# An antibody Fv against the disintegrin domain of GON-1

A tyrosine, flanked by a proline and a methionine, sits in a loop of the disintegrin domain of *Caenorhabditis elegans* GON-1 (a disintegrin and metalloproteinase with thrombospondin motifs). A ranked series of antibody Fv variants addressed the surface around it. No experiment stands behind these structures or outcomes; all are computed predictions.

Target sequence: FVRDEPGKKYDAHQQCKFVFGPASELCPYMPTCRRLWCATFYGSQMGCRTQHMPWADGTPCDESRSMFCHHGACVRLAPESLTKI

Starting Fv: VH: QVQLVESGGGVVRPGRSLRLSCAASGFTISRNNMNWVRQAPGKGLEWVAYIYFDGGDKYYRDSVKGRFTISRDDSKNTLYLQMNSLRTEDTAVYYCARADELEDSYDDSTSVMDVWGLGTTVTVSS VL: DIVMTQSPLSLSVTPGEPASISCRSSQSIKEEGMSALLDWYLQKPGHSPQLLIYLVSNRLSGVPDRFSGSGSGTEYTLKISRVEAEDVGVYYCMQSLFLPFTFGQGTKLEIK

Predicted complex (target, then binder):
Amino acid sequence: FVRDEPGKKYDAHQQCKFVFGPASELCPYMPTCRRLWCATFYGSQMGCRTQHMPWADGTPCDESRSMFCHHGACVRLAPESLTKI
Amino acid sequence: QVQLVESGGGVVRPGRSLRLSCAASGFTISRNNMNWVRQAPGKGLEWVAYIYFDGGDKYYRDSVKGRFTISRDDSKNTLYLQMNSLRTEDTAVYYCARADELEDSYDDSTSVMDVWGLGTTVTVSS
Amino acid sequence: DIVMTQSPLSLSVTPGEPASISCRSSQSIKEEGMSALLDWYLQKPGHSPQLLIYLVSNRLSGVPDRFSGSGSGTEYTLKISRVEAEDVGVYYCMQSLFLPFTFGQGTKLEIK
């Protein structure tokens, strides 16, 4: 269930740190969920890189936290599916 | 039905401030990253600023960094650009633009500016 | 900053004839294993810009199939197979792999 998924504990910024090291941050201008894009700062220029892994399942992909990543897609969790588990 | 409408432009002297607003209708900005893009008279498009959907991460082109502040108020469905210490080089039409995610048939995806506002004119002159 | 260089800067085309606009990036705008992050926008006279093509070659829904995009490396092309009066405006390429996002200078298309 979403509550136990790794994206519930570790947001996308933290996931970038796991992949590329503690100085890495989420690249904020790339799409969510499908690939984890991480920012790299080179002087005044920011670029993005990825190892083609999706965001962890359960990571929020909207501000209201009503949508979460699941197998690379940003999906809405139905209220009844949350309450059944 | 989806629309962005900018306001707050005007004519000001160098060194003054303006605040631009961008009101969204037909969608809620809480799910979208947002941009400001400007166009000087007779010139091309120039990206100015970007704000992440959670309001935390903000990015600026170097020529406006420290003078301009992008912000959002999701409860009012409105994006802002506070422009301080204006220069003649800031004279332009300012557009707000919604970032949206698109995929191709090979599962690549990108973020694009799919909805643009009507623009508001800022003129900085003595 | 990544410089995007368009050619030509101005183009006059007889209705029904083809048009071709090139865009060159000052460095690769492609991450290994995926398409280049290159988009094309059209600004019709008196209007805001509108997206036409994303990820090099993908037409946005509602864009006529006479528009096509191609390219690789640092060289990209927008083609219009049969120019119509409604195609008049300024065309911009844009890269979104690096901040700042950067546009080409624009190519003005006119009907002759």

Numbering is sequential along each chain. Binder residues carry the prefix VH or VL, and unprefixed residues, such as that tyrosine, Y29, belong to the target. Each design added one mutation to the template, the best design so far, and was compared with it.

## 1. VL F101Y

VL F101, in CDR-L3, rested against the target's Y29. Adding a hydroxyl to its ring was predicted to weaken binding, and the starting Fv remained the template. The variant could not be placed reliably on the target, so its contacts offered no explanation.

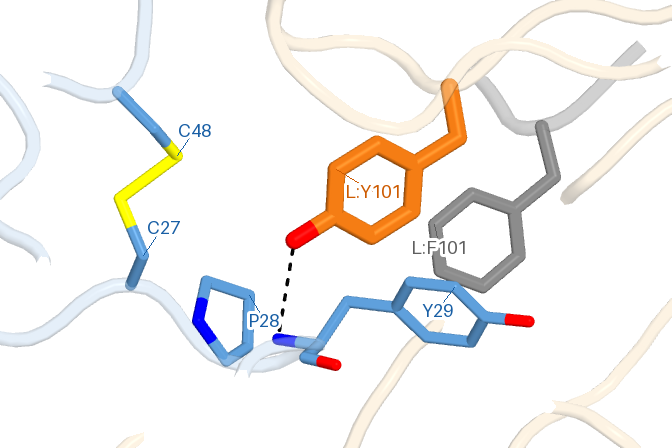
VL F101Y near target P28 and Y29, with the old side chain gray, the new one orange and target residues blue. These views use one predicted model apiece and draw its polar contacts as dashes; the discussion ignores those that don't recur across predictions.

## 2. VH E101D

VH E101, in CDR-H3, touched P31 and T32 and hydrogen-bonded to the side chain and backbone of T32. Introducing aspartate lowered the predicted affinity, and glutamate stayed. No dependable pose emerged, but a side chain one methylene shorter may have fallen short of T32.

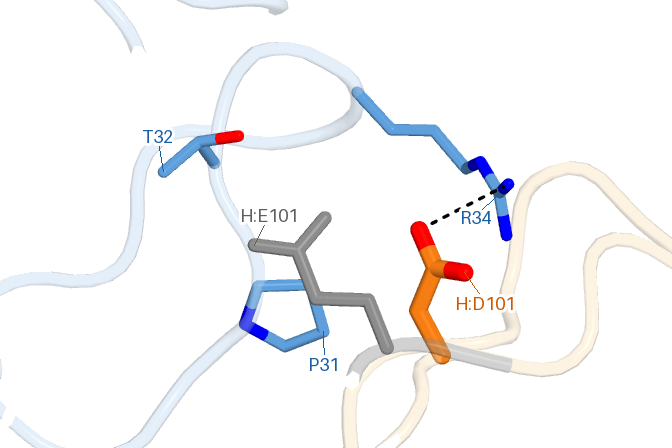
VH E101D beside target P31, T32 and R34.

## 3. VH D57N

VH D57, in CDR-H2, hydrogen-bonded to H13 in a target helix. The change to an amide was binding-neutral in the model and was not adopted. Asparagine only grazed H13 and P28, suggesting that neither the charge nor the hydrogen bond had contributed much.

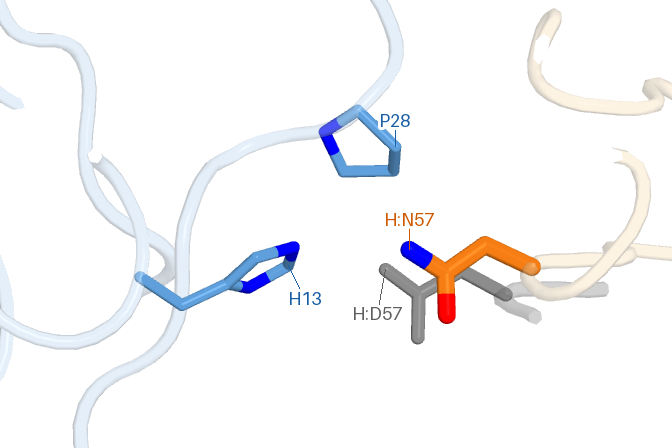
VH D57N beside target H13 and P28.

## 4. VH Y59I

VH Y59, in CDR-H2, lay against P28 and M46. Isoleucine left predicted binding about as it was, and the template stood. It kept the P28 contact and lost M46, while VH D57 settled against P28, perhaps in compensation.

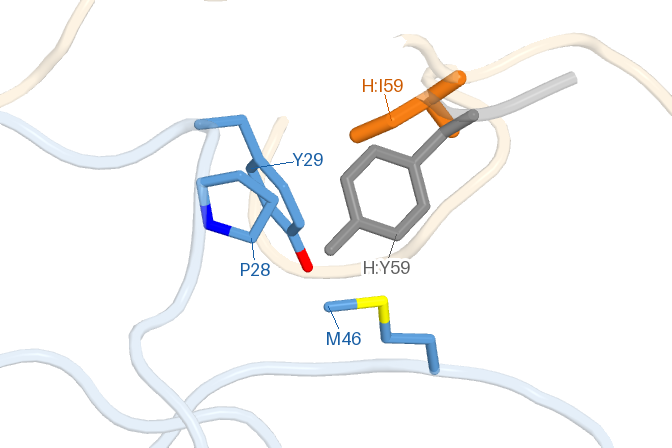
VH Y59I with target P28, Y29 and M46.

## 5. VL E32G

VL E32, in CDR-L1, hydrogen-bonded to the target's H52 through its backbone. Introducing glycine raised the predicted affinity, and this design became the template. The backbone kept that bond and added one to R35, although VH E101 lost its bond to the T32 side chain. Glycine tolerates backbone angles that other residues disfavor, which may have let the loop fit more closely.

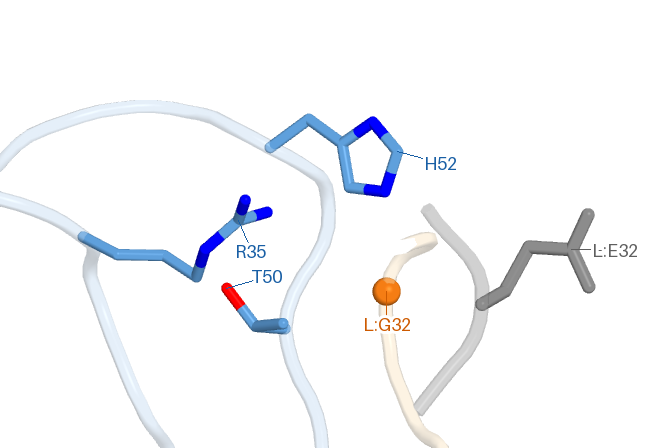
VL E32G with target R35, T50 and H52, the old binder laid onto the new pose.

## 6. VL L99Y

VL L99, in CDR-L3, nestled against Y29 and M46 and shared a backbone-to-backbone hydrogen bond with M46. Tyrosine was a large loss for predicted binding and was discarded. The modelled complex was too uncertain to read; a long, rigid ring plausibly overfilled a space that suited leucine.

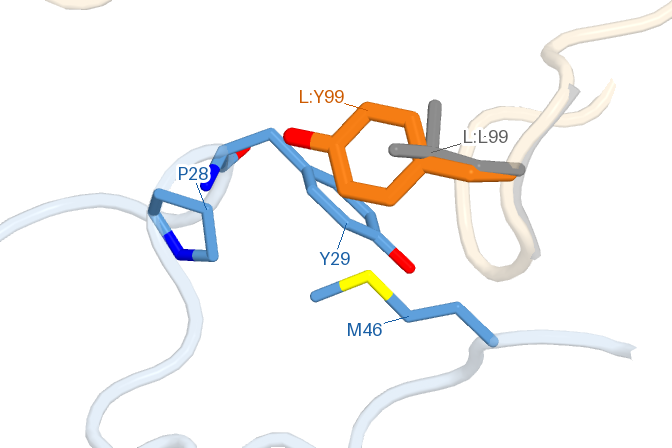
VL L99Y laid onto the earlier design's pose, with target P28, Y29 and M46.

## 7. VH Y52R

In the template, VH Y52 of CDR-H2 leaned on P28. Arginine was predicted to strengthen binding and was carried forward. It also leaned on P28, now joined by VH D57, while VH S109 left P31. These small shifts did not explain the gain, though a positive charge may have suited the nearby acidic E25.

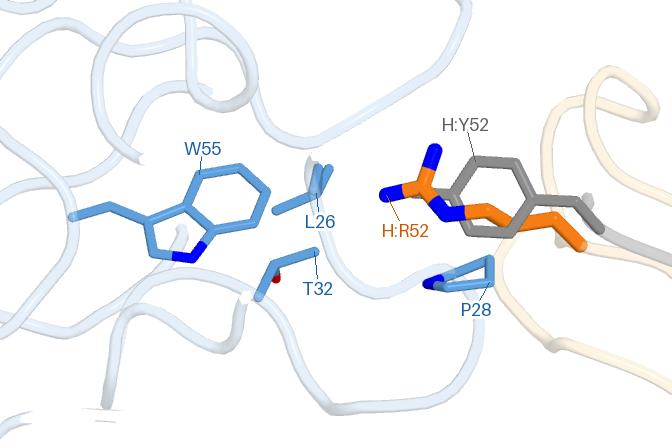
VH Y52R among target L26, P28, T32 and W55.

## 8. VL M34L

VL M34, in CDR-L1, lay against R35 and W37. Introducing leucine lowered the computed affinity, so methionine was retained. Leucine touched the same residues, but VL G32 lost its backbone bond to R35 as VH D107 gained one to R34. A branched side chain may have fitted less easily than flexible methionine and nudged the loop.

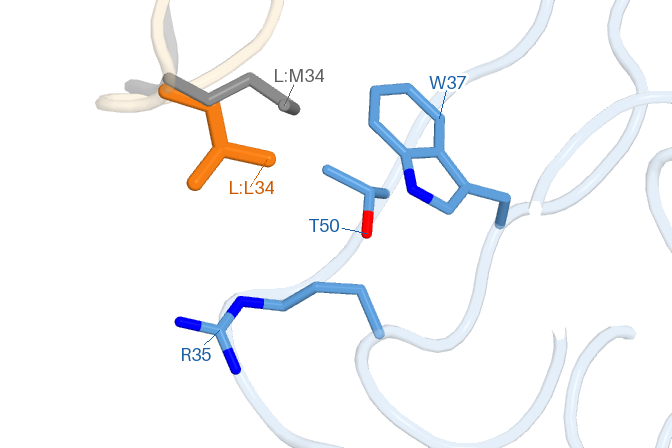
VL M34L beside target R35, W37 and T50.

## 9. VL F101V

VL F101, still against Y29, was changed to the smaller valine. This was a loss for predicted binding, and the template was kept. Valine still reached Y29, but the VH contacts shifted: CDR-H1 gained contacts with Y29, E63 and M67, while CDR-H2 lost some with P28 and E63. Taken with the tyrosine variant, this suggested a preference for a full-sized ring without a polar tip.

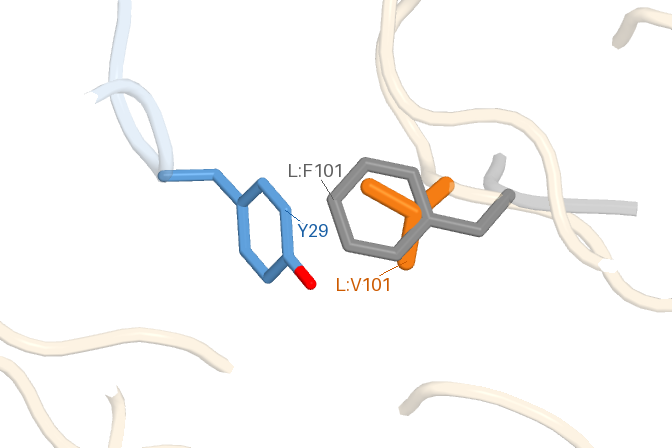
VL F101V beside target Y29.

## 10. VL L99N

VL L99, the neighbor of Y29 and M46, was exchanged for asparagine, similar in size but polar. The mutation greatly weakened predicted binding and was dropped. Yet asparagine preserved leucine's contacts and added a backbone hydrogen bond to Q45, as did VL D1; VL G32 bonded to H52 in place of R35. The likely cost was stripping water from an amide in nonpolar surroundings. Both variants here pointed to a need for a hydrophobic side chain of moderate size.

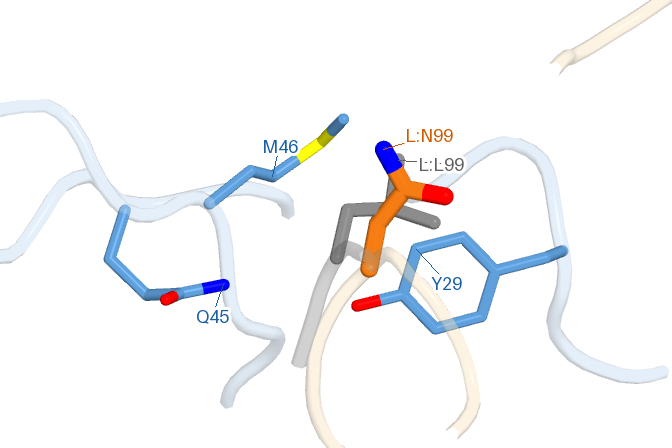
VL L99N with target Y29, Q45 and M46.

## 11. VH S111T

VH S111, in CDR-H3, sat against P31. Introducing threonine lowered the modelled affinity, and serine stayed. Threonine hydrogen-bonded to the Y29 backbone but gave up P31, perhaps because its extra methyl group hindered a close approach.

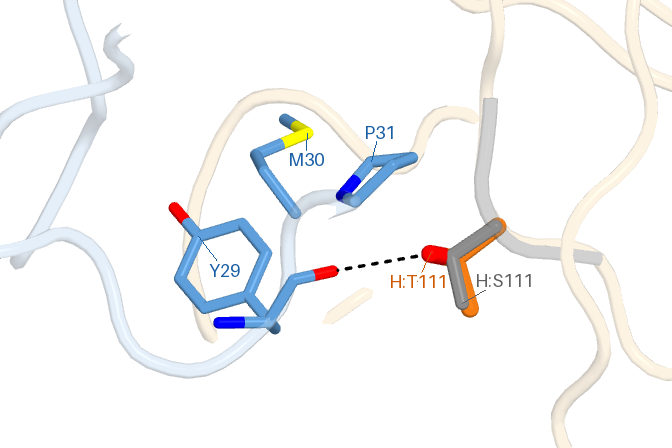
VH S111T beside target Y29, M30 and P31.

## 12. VL F98D

VL F98, in CDR-L3, covered Y42, Q45 and G47 on the target's strands. Aspartate was a large loss for predicted binding and was not kept. No trustworthy pose was obtained. Glycine leaves a flat patch that a ring can cover, and a short, charged side chain was probably a poor substitute.

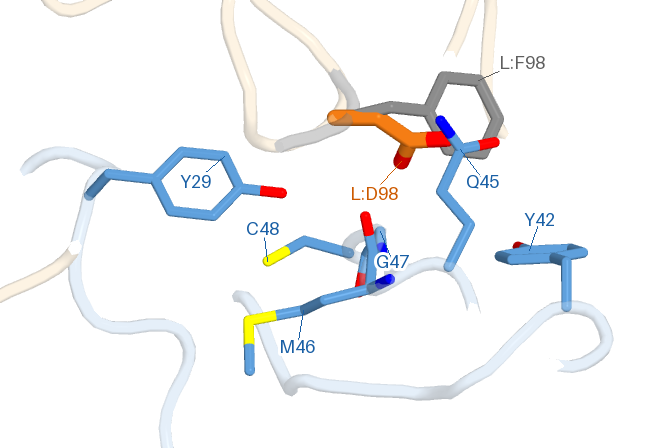
VL F98D laid onto the earlier design's pose, with target residues including Y42, Q45 and G47.

## 13. VH Y50P

VH Y50, in CDR-H2, touched P28 and Y29 and hydrogen-bonded to the P28 backbone. Proline strengthened predicted binding, giving a new template. It touched only P28, but CDR-H1 engaged further: VH S30 formed a backbone-to-backbone bond with E63, VH R31 met M67, and VH N33 met P28. Meanwhile VH D54 left E63, VH D57 left P28, and VL L97 lost its bond to Y29. Removing the bulky ring may have let VH reseat more favorably.

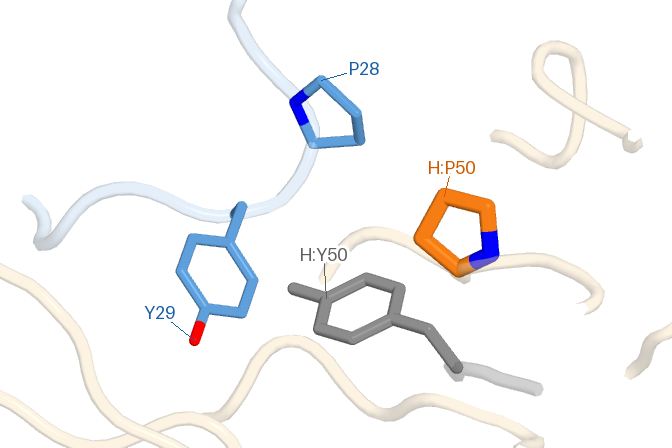
VH Y50P beside target P28 and Y29.

## 14. VH N33L

VH N33, in CDR-H1, touched P28 and Y29 and hydrogen-bonded to the backbones of Y29 and M30. Introducing leucine sharply lowered the predicted affinity, and the template stood. Leucine retained only its contact with Y29. VH S30 lost E63, VH R52 lost a salt bridge to E25, and VH K58 no longer rested on E25, although new contacts formed elsewhere with R34, G47 and H52. The amide had probably anchored the target loop through bonds that leucine's side chain cannot make.

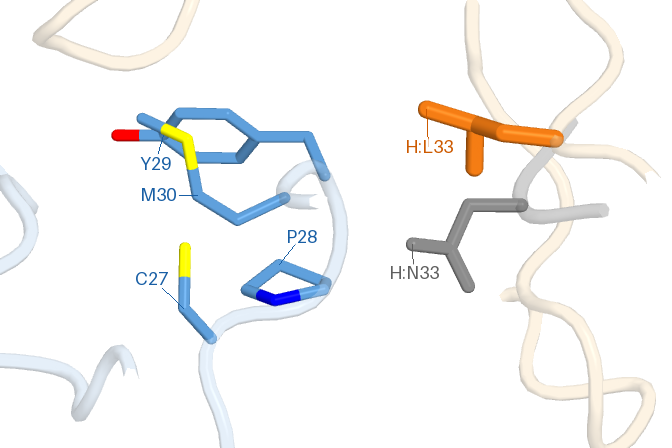
VH N33L with target C27, P28, Y29 and M30.

## 15. VL G33D

VL G33, in CDR-L1, only brushed the target's H52. Aspartate was computed to be binding-neutral and was not adopted. It found no lasting partner. VL G32 lost its bonds to R35 and H52, and VL L97 stopped resting on C48, while VL M34 gained H52. The outcome cautioned against crediting the earlier glycine's benefit to its hydrogen bonds alone.

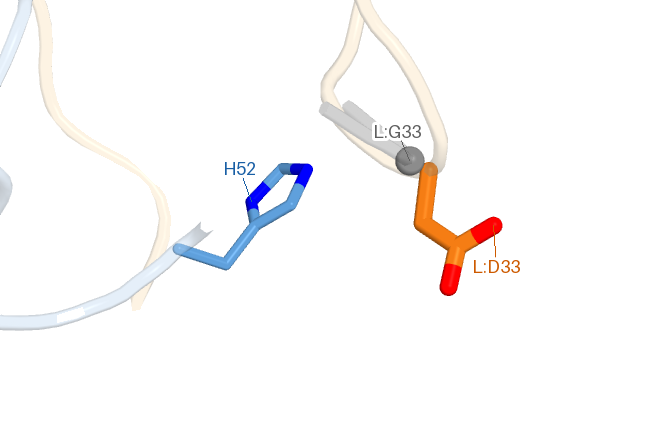
VL G33D near target H52.

## 16. VH D107Y

VH D107, in CDR-H3, made a backbone hydrogen bond to R34. Tyrosine greatly weakened predicted binding and was rejected. It held no stable contact with the target, and VL G32 lost its bond to R35 while VL M34 gained H52. Aspartate may have shaped the loop, or helped its acidic neighbors attract R34 and R35.

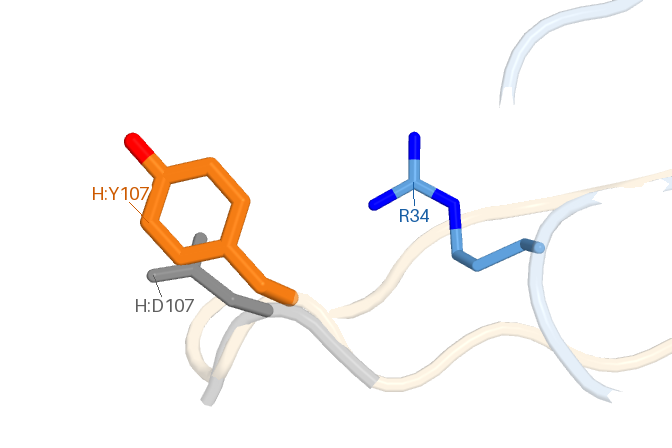
VH D107Y near target R34.

## The best design

Design 13, carrying VL E32G, VH Y52R and VH Y50P, ranked highest. Its predicted binding was far better than that of the starting Fv, and its interface was modelled with confidence.

Final Fv: VH: QVQLVESGGGVVRPGRSLRLSCAASGFTISRNNMNWVRQAPGKGLEWVAPIRFDGGDKYYRDSVKGRFTISRDDSKNTLYLQMNSLRTEDTAVYYCARADELEDSYDDSTSVMDVWGLGTTVTVSS VL: DIVMTQSPLSLSVTPGEPASISCRSSQSIKEGGMSALLDWYLQKPGHSPQLLIYLVSNRLSGVPDRFSGSGSGTEYTLKISRVEAEDVGVYYCMQSLFLPFTFGQGTKLEIK

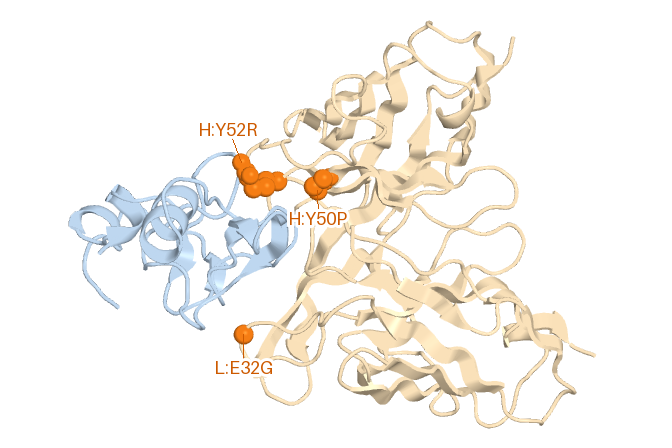
The final complex, with the target pale blue, the binder pale orange and side chains that differ from the start as orange spheres.

## What this target wants from a binder

The predictions favored enclosing the target loop from P28 to T32 with both nonpolar and polar partners. The nonpolar side called for an unsubstituted ring at VL F101 and a medium aliphatic side chain at VL L99, with aromatic VL F98 covering the adjoining strands. The polar side called for the amide of VH N33 against the target backbone, a small side chain at VH S111 and the reach of VH E101.

Around this core, complementary charge was favored. Acidic CDR-H3, with VH E103, VH D107 and VH D108, faced R34 and R35, while VH R52 and VH K58 paired with E25 in the final model. Of these, only VH positions 52 and 107 were varied. Close fit appeared to benefit from compact VH P50, flexible VL G32 and unbranched VL M34 beside W37. VH D57, VH Y59 and VL G33 each tolerated the one substitution tried.

The predictions most strongly disfavored putting polar, charged or oversized groups into the hydrophobic tip of CDR-L3, or replacing VH N33 or VH D107 with a largely nonpolar side chain. An added hydrogen bond did not by itself mean better predicted binding.